Interviewer: The target is the TIR-like domain-containing protein ThsB, a bacterial Thoeris protein.

Target sequence: MRKVFFSFHYDRDIWRVSQIKNIGVVEGQKICNSNDWEKVKREGKQAIERWISQNMFSCSCVIVLIGNQTANRDWVKYEIIKAWNEGKALMGIYIHNLKDKNGYKDSIGYNPFEYIEIKNSREKLSKFIPVFNPKSDNTYNDIKSNLENWIEYAIRNKKN

Starting minibinder: MSDSLDGMSEDELLEIAAQYLFFNMLFAGAPPEELDAAARFMGRRFGVERTREAFRRALRPFLESPDGPQREQARRLLERAERALEEVERE

Co-folded model of the target and the binder:
């Protein structure tokens, strides 16, 4: 079972993300414990950076859950860049077809990896990072059936 | 490619911290005592009222959940977090 870090647009997609957490095929991230909070208590910005670094240090894969507005979320871009620079496997999964709390799907959003360039080559991260688009008519079950395989693929094919 | 936080406001950082905190409490099994410590830290660092508002915003989707157990869990988390903030306020 792989330990993964989920990166997503909280306000727009938290209900979609909660459905994926309920699949239960991956060990989730641990962001808080008493030692981390003692280290954090003096500095706000460094606190958040330590949370991300600590979770990414222990994870095998960072999964960007791509909803309608995810590519516009600067915090998601920050998490992607951190993961890439720390040598973590990355992947994306489109989640706009998972229903929100009211039963509604969203329209597809932009791929955030298209908006981040590798420093020296100017190539987009999307060239190297797999993104999966689950079936629109059975989205949850398509994710459930494939999630482990997609994670293993991203780990085996890591280019950073 | 930049990994700098230089352009983020204090409100944005507080928002992120609250979201990470309650995601862990709801989905990653964090012990309730860590909520107390985290809430007191954020209240002292960012101000009690700003922190209270950020907590309510981060929990709002779950406070409005159609799933009764999830709503009740969110209410308990908010009540506990707000109690910790009230202790900071009395300092």
């Amino acid at each position: 079972m792989r330990k993964v870090f989920f990166s997503f647009h909280y306000d727009r997609d938290i209900w979609r993300v909660s459905q994926i957490k309920n699949i239960g095929v991956v060990e989730g991230q641990k962001i808080c414990n008493s030692n981390d909070w003692e280290k954090v208590k003096r500095e706000g910005k460094q606190a958040i950076e330590r949370w991300i670094s600590q979770n990414m240090f222990s994870c095998s894969c960072v999964i960007v859950l791509i909803g309608n507005q995810t590519a516009n979320r600067d915090w998601v871009k920050y998490e992607i860049i951190k993961a890439w620079n720390e040598g973590k496997a990355l992947m994306g999964i489109y989640i706009h077809n998972l229903k929100d709390k009211n039963g509604y799907k969203d329209s597809i959003g932009y791929n955030p990896f298209e908006y981040i360039e590798i420093k020296n080559s100017r190539e987009k991260l999307s060239k190297f990072i797999p993104v999966f688009n689950p079936k629109s008519d059975n989205t949850y079950n398509d994710i459930k059936s494939n999630l482990e395989n997609w994670i293993e693929y991203a780990i085996r094919n890591k280019k950073n | 490619m930049s990994d700098s936080l230089d352009g983020m406001s204090e409100d944005e950082l507080l928002e992120i911290a609250a979201q990470y905190l309650f995601f862990n409490m709801l989905f990653a099994g964090a012990p309730p005592e860590e909520l107390d410590a985290a809430a007191r830290f954020m209240g002292r660092r960012f101000g009690v009222e700003r922190t209270r508002e950020a907590f309510r915003r981060a929990l709002r989707p779950f406070l409005e959940s159609p799933d009764g157990p999830q709503r009740e869990q969110a209410r308990r988390l908010l009540e506990r977090a707000e109690r910790a903030l009230e202790e900071v306020e009395r300092e």

Every structure and every effect on binding discussed here comes from computation, not from measurement.

Is E15F in the binder a neutral change as far as binding goes?

Designer: Yes, it is predicted to be neutral. E15, in the binder's first helix, has no lasting contact with the target, and phenylalanine only grazes target D11. Contacts appear elsewhere, including backbone hydrogen bonds from binder D6 and M8 to target K45, but bring no net benefit. The starting design remains the parent sequence.

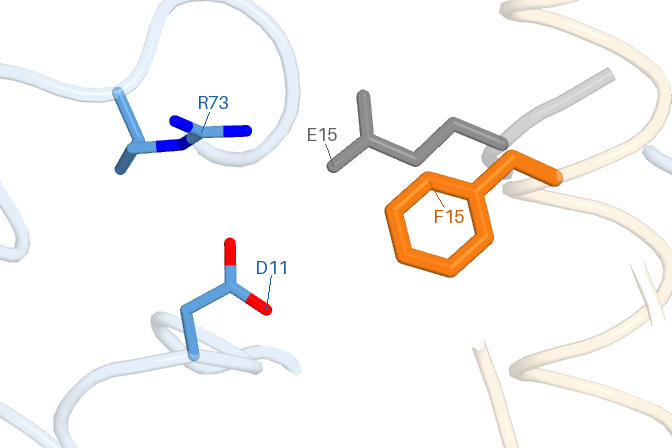
E15F near target D11 and R73, with the old side chain in gray, the new one in orange and target residues in blue. Each close-up shows one of several predicted models, with close polar atoms joined by dashes; some don't hold up in repeat predictions, and the text doesn't count them.

Interviewer: Does A58F leave binding unchanged?

Designer: No, predicted binding drops sharply. A58, in the binder's third helix, makes a backbone hydrogen bond to target Y10. The mutant cannot be placed reliably on the target, so its contacts are unknown. Perhaps a large ring cannot fit where the backbone comes so close. Alanine stays.

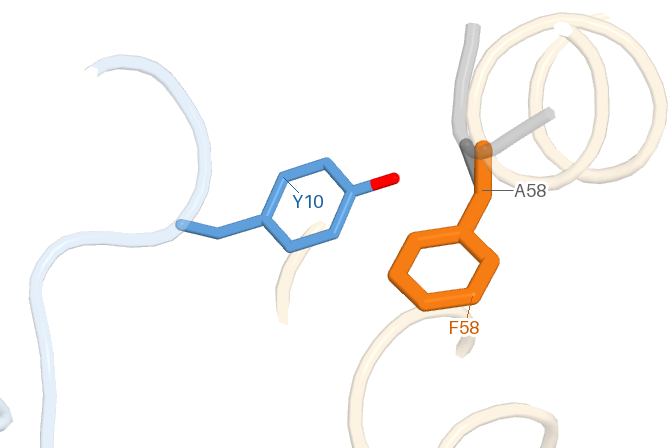
A58F shown with target Y10.

Interviewer: True or false: the Q19K mutant binds less tightly than the parent sequence.

Designer: True, it is predicted to bind less tightly. Q19, in the binder's first helix, rests against target Y10. Lysine keeps that contact and adds a salt bridge to target D11, while binder M1 loses touch with target I116. The new charge pair may not repay the cost of taking lysine partly out of water.

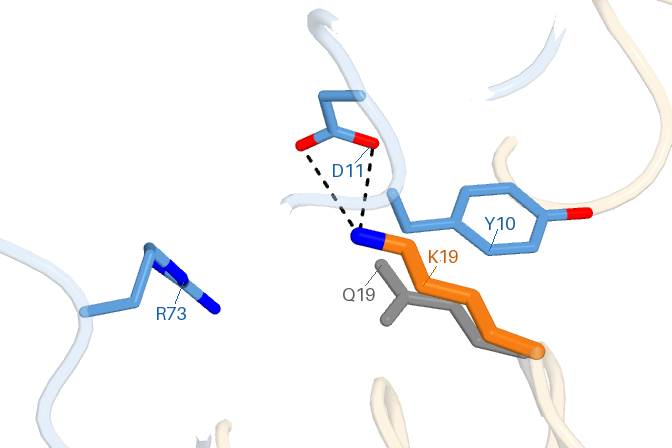
Q19K beside target Y10, D11 and R73.

Interviewer: Can you tell me whether Q19W improves or worsens binding?

Designer: It worsens predicted binding. Tryptophan lies against target Y10, as glutamine does, and also reaches target R73. The wider contact does not help, possibly because this largely polar patch suits a slimmer, polar side chain. The binder keeps Q19.

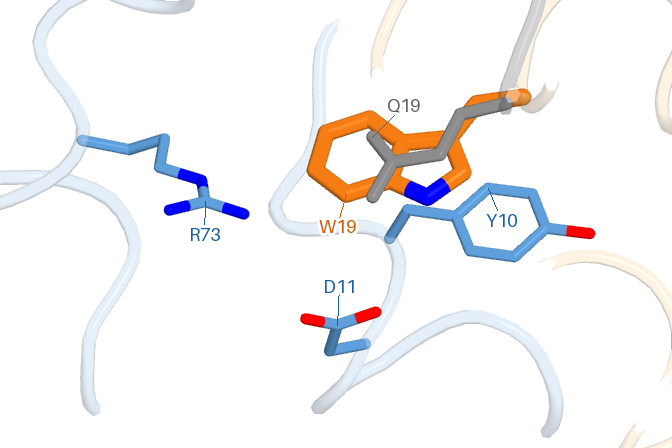
Q19W beside target Y10, D11 and R73.

Interviewer: Does N24H render the binder less effective?

Designer: No, it is predicted to be more effective. At this first-helix position, both asparagine and histidine sit against target I31. Meanwhile, binder F23 loses contact with target K21, and binder E64 loses its salt bridge to target K101. Histidine offers a broader surface while remaining polar, but the contacts do not explain the gain. This mutant becomes the parent sequence.

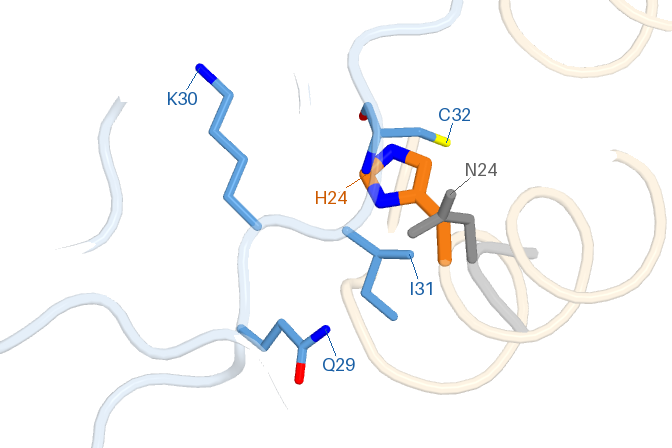
N24H alongside target Q29, K30, I31 and C32.

Interviewer: Is the I16W version a better binder than this parent sequence?

Designer: No, it is predicted to be much poorer. I16, in the binder's first helix, leans on target W75. Tryptophan keeps that contact, reaches target I52 and forms a hydrogen bond to target E79. However, binder Y20, a helical turn away, loses its packing against target W51 and I52 and its hydrogen bond to W75. The larger ring seems to compete with a well-placed neighbor.

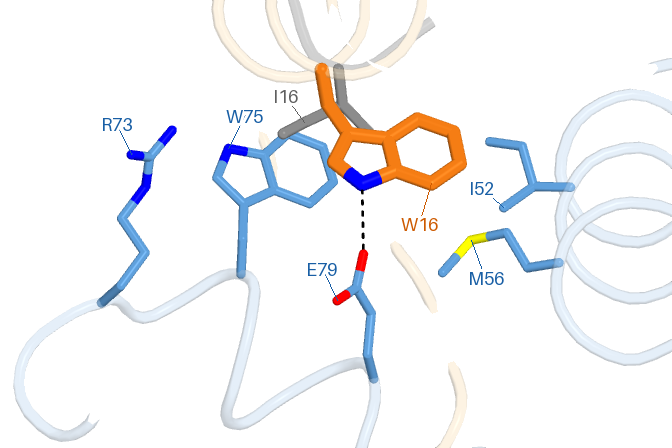
I16W among target I52, W75 and E79.

Interviewer: Is F41L neutral for binding?

Designer: No, it is predicted to be detrimental. F41, in the binder's second helix, nestles against target W37 and V40. Leucine retains W37 but trades V40 for target K41. The contacts of binder F23 with target K21 and binder E64 with target K101 return without making up the difference. A flat aromatic ring probably fits beside the target's tryptophan better than a branched chain does.

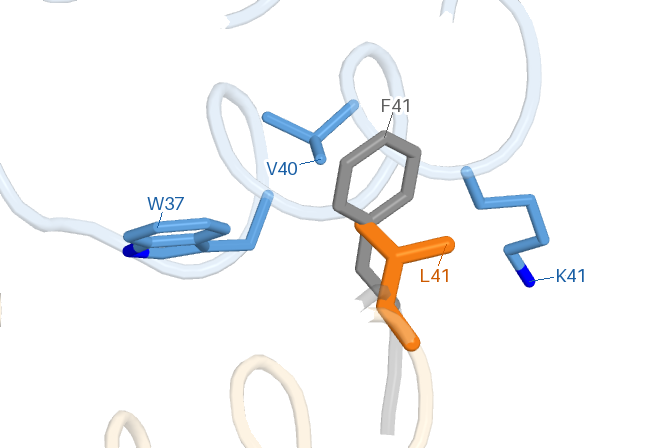
F41L with target W37, V40 and K41.

Interviewer: Does binding stay the same with E34L?

Designer: No, computed binding goes down. In the parent sequence, E34 of the second helix only brushes target S34, whereas leucine settles against target W37. That added hydrophobic contact does not account for the decline. Glutamate may simply be better suited to a position near water, and it stays.

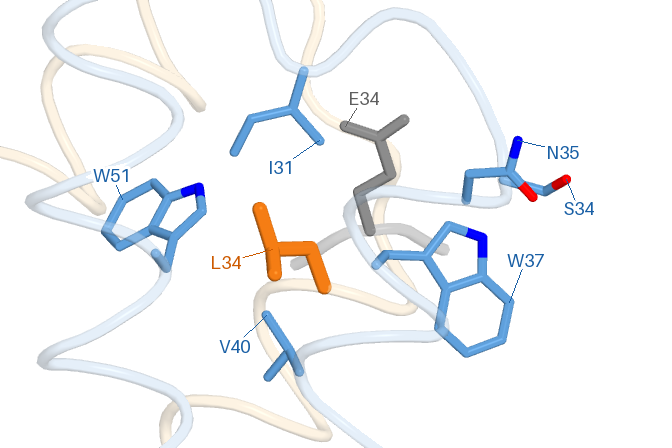
E34L near target S34, N35 and W37.

Interviewer: True or false: F23L weakens binding relative to the parent sequence.

Designer: False; predicted binding is roughly equal. F23, in the binder's first helix, covers a hydrophobic patch of target F8, I14 and V17. Leucine meets target F8 and Y10, and binder E64 regains its salt bridge to target K101. This site appears to accept either hydrophobic shape, but with no clear gain, phenylalanine is retained.

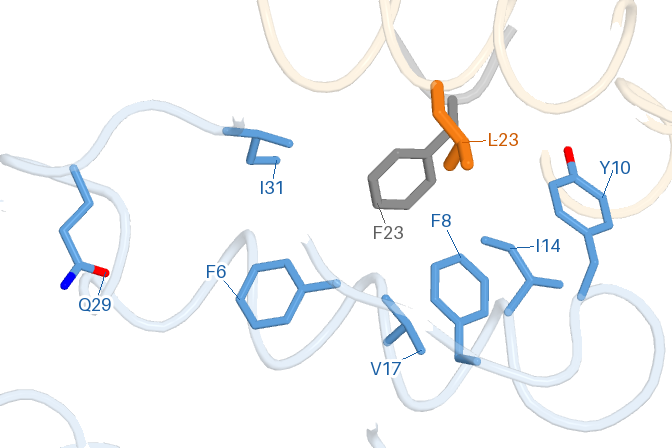
F23L among target F8, Y10, I14 and V17.

Interviewer: Does I16L improve or worsen binding?

Designer: It worsens predicted binding greatly. Leucine touches target W75 just as isoleucine does. Elsewhere, binder L5 gains a backbone hydrogen bond to target E49, and binder F46 loses contact with target I48. Those shifts hardly explain so large a drop. Since the two side chains differ only in branching, I infer that exact shape matters here.

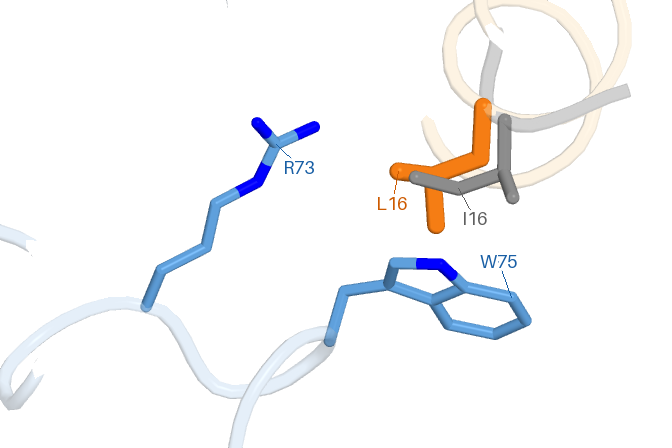
I16L next to target R73 and W75.

Interviewer: Does M8F make the binder less effective at binding the target?

Designer: No, more effective, according to the prediction. M8, in the loop before the binder's first helix, touches target W75 and makes a backbone hydrogen bond to target K45. Phenylalanine preserves both and extends to target D74 and Y78. Binder D3 also picks up target Y78, and binder L13 picks up target W75. The ring plausibly fills out this aromatic patch without displacing its neighbors. The parent sequence now carries M8F+N24H.

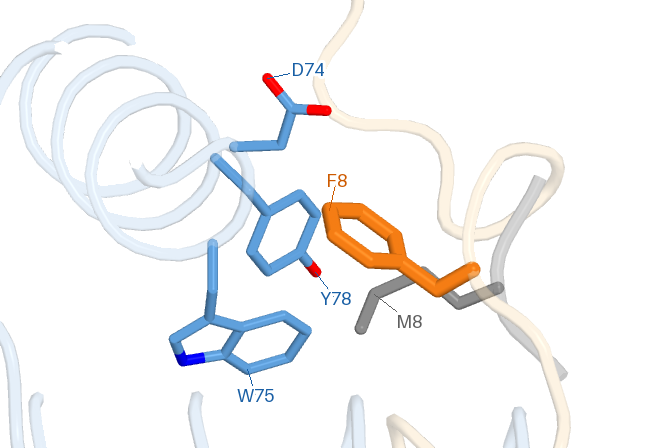
M8F with target D74, W75 and Y78.

Interviewer: On that background, does I16W give a better binder than the parent sequence?

Designer: No, the prediction is a poorer binder, though the penalty is smaller than before. Where isoleucine contacts only target W75, tryptophan adds target I48, W51 and I52, plus a hydrogen bond to E79. But binder Y20 loses both its packing and its hydrogen bond with target W75, and binder D3 lets go of target Y78. Again, the extra bulk seems to come at Y20's expense.

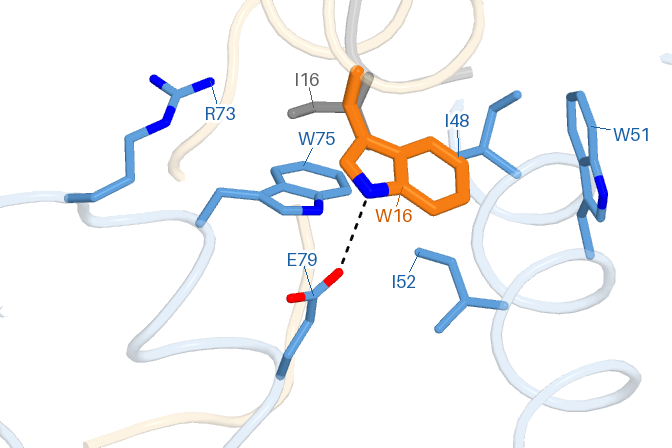
I16W among target I48, W51, I52, W75 and E79.

Interviewer: Is S4Y a neutral substitution?

Designer: No, it is expected to harm binding. S4, in the binder's opening loop, only skims target Y78. Tyrosine lies against target Y78 and I81 and forms a hydrogen bond to N85, while binder Q19 gains one to target R73. Yet binder M1 loses target I81, and binder D3 loses target Y78. The tyrosine may mostly take over surface that the loop already uses, so serine stays.

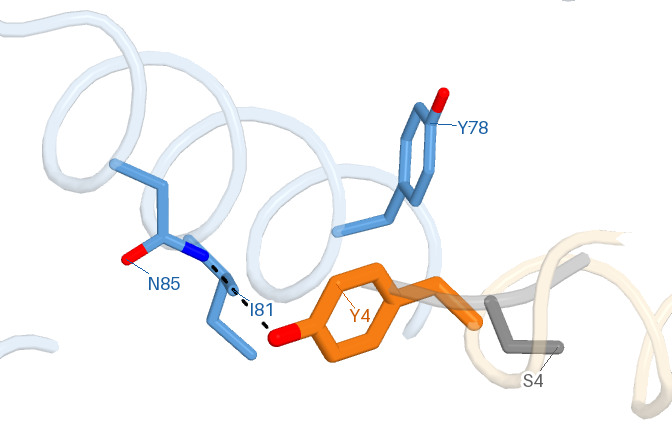
S4Y beside target Y78, I81 and N85.

Interviewer: Does Q70M leave binding unchanged?

Designer: Yes, predicted binding is essentially unchanged. Q70, in the binder's fourth helix, makes only glancing contact with target W15, and methionine makes no persistent contact at all. The position seems too peripheral for this swap to matter, and it is not carried forward.

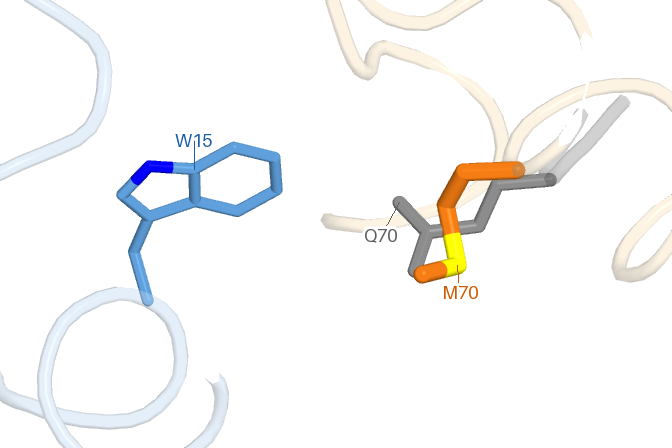
Q70M shown with target W15.

Interviewer: True or false: the reversion H24N binds less tightly than the parent sequence.

Designer: False; the two are predicted to bind about equally. In the current parent sequence, binder H24 touches target I31, N33 and N55, with hydrogen bonds to N55 and the backbone of C32. Asparagine keeps only I31, while binder F41 gains contact with target K41. The contacts do not explain why so much can be lost at no clear cost. Histidine's earlier advantage may depend on the rest of the sequence. H24 stays.

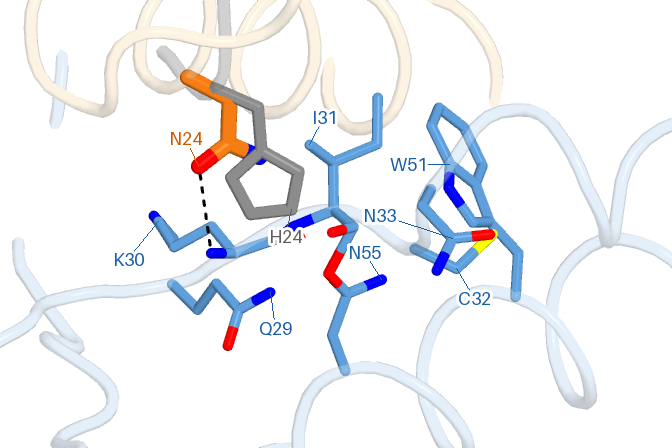
H24N near target I31, C32, N33 and N55.

Interviewer: Can you tell me whether Q19M helps or hurts binding?

Designer: It hurts predicted binding. Methionine rests on target Y10 just as glutamine does, so the contacts offer no explanation. With lysine and tryptophan also faring worse, I suspect this site prefers glutamine's uncharged, polar amide. The substitution is dropped.

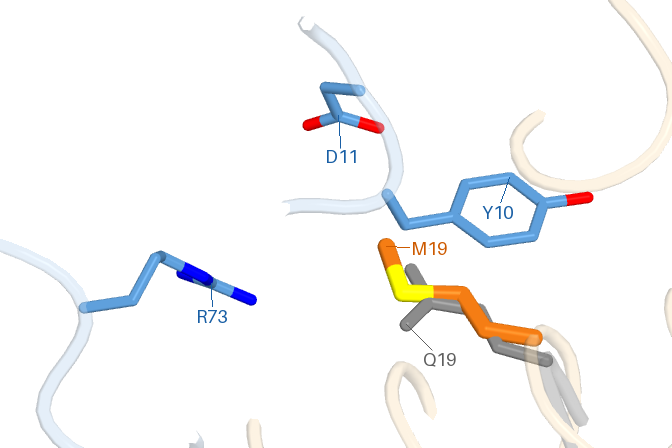
Q19M beside target Y10, D11 and R73.

Interviewer: Which design is best overall?

Designer: The M8F+N24H mutant, which has a confidently modelled interface and is predicted to bind better than the starting design.

Final sequence: MSDSLDGFSEDELLEIAAQYLFFHMLFAGAPPEELDAAARFMGRRFGVERTREAFRRALRPFLESPDGPQREQARRLLERAERALEEVERE

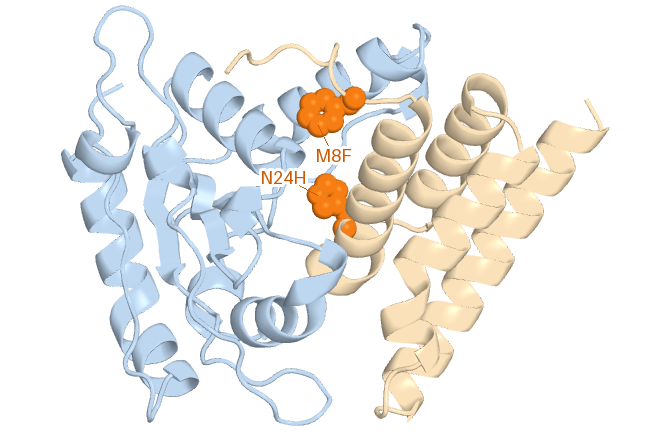
The whole final complex, with the target in pale blue, the binder in pale orange and the M8F+N24H side chains as orange spheres.

Interviewer: What does this target want from a binder?

Designer: The predictions favor close hydrophobic packing around target W75 and Y78, supplied by binder L5, L13, I16 and an aromatic ring at position 8. They favor isoleucine at binder position 16 over leucine or tryptophan. Binder Y20 seems to need room to lie against target W51 and I52 while forming hydrogen bonds to W75 and E79.

Elsewhere on the binder, they favor phenylalanine at 41 against target W37, glutamine at 19 and a small alanine at 58 beside target Y10, and glutamate over leucine at 34. Position 23 accepts phenylalanine or leucine against target F8. At 24, beside target I31, histidine helps initially, but asparagine does about as well once M8F is present.

They argue against adding bulk at binder positions 4, 16 and 58, and against judging a substitution by its own new contacts. A side chain that gains contacts while its neighbors lose theirs can leave predicted binding weaker.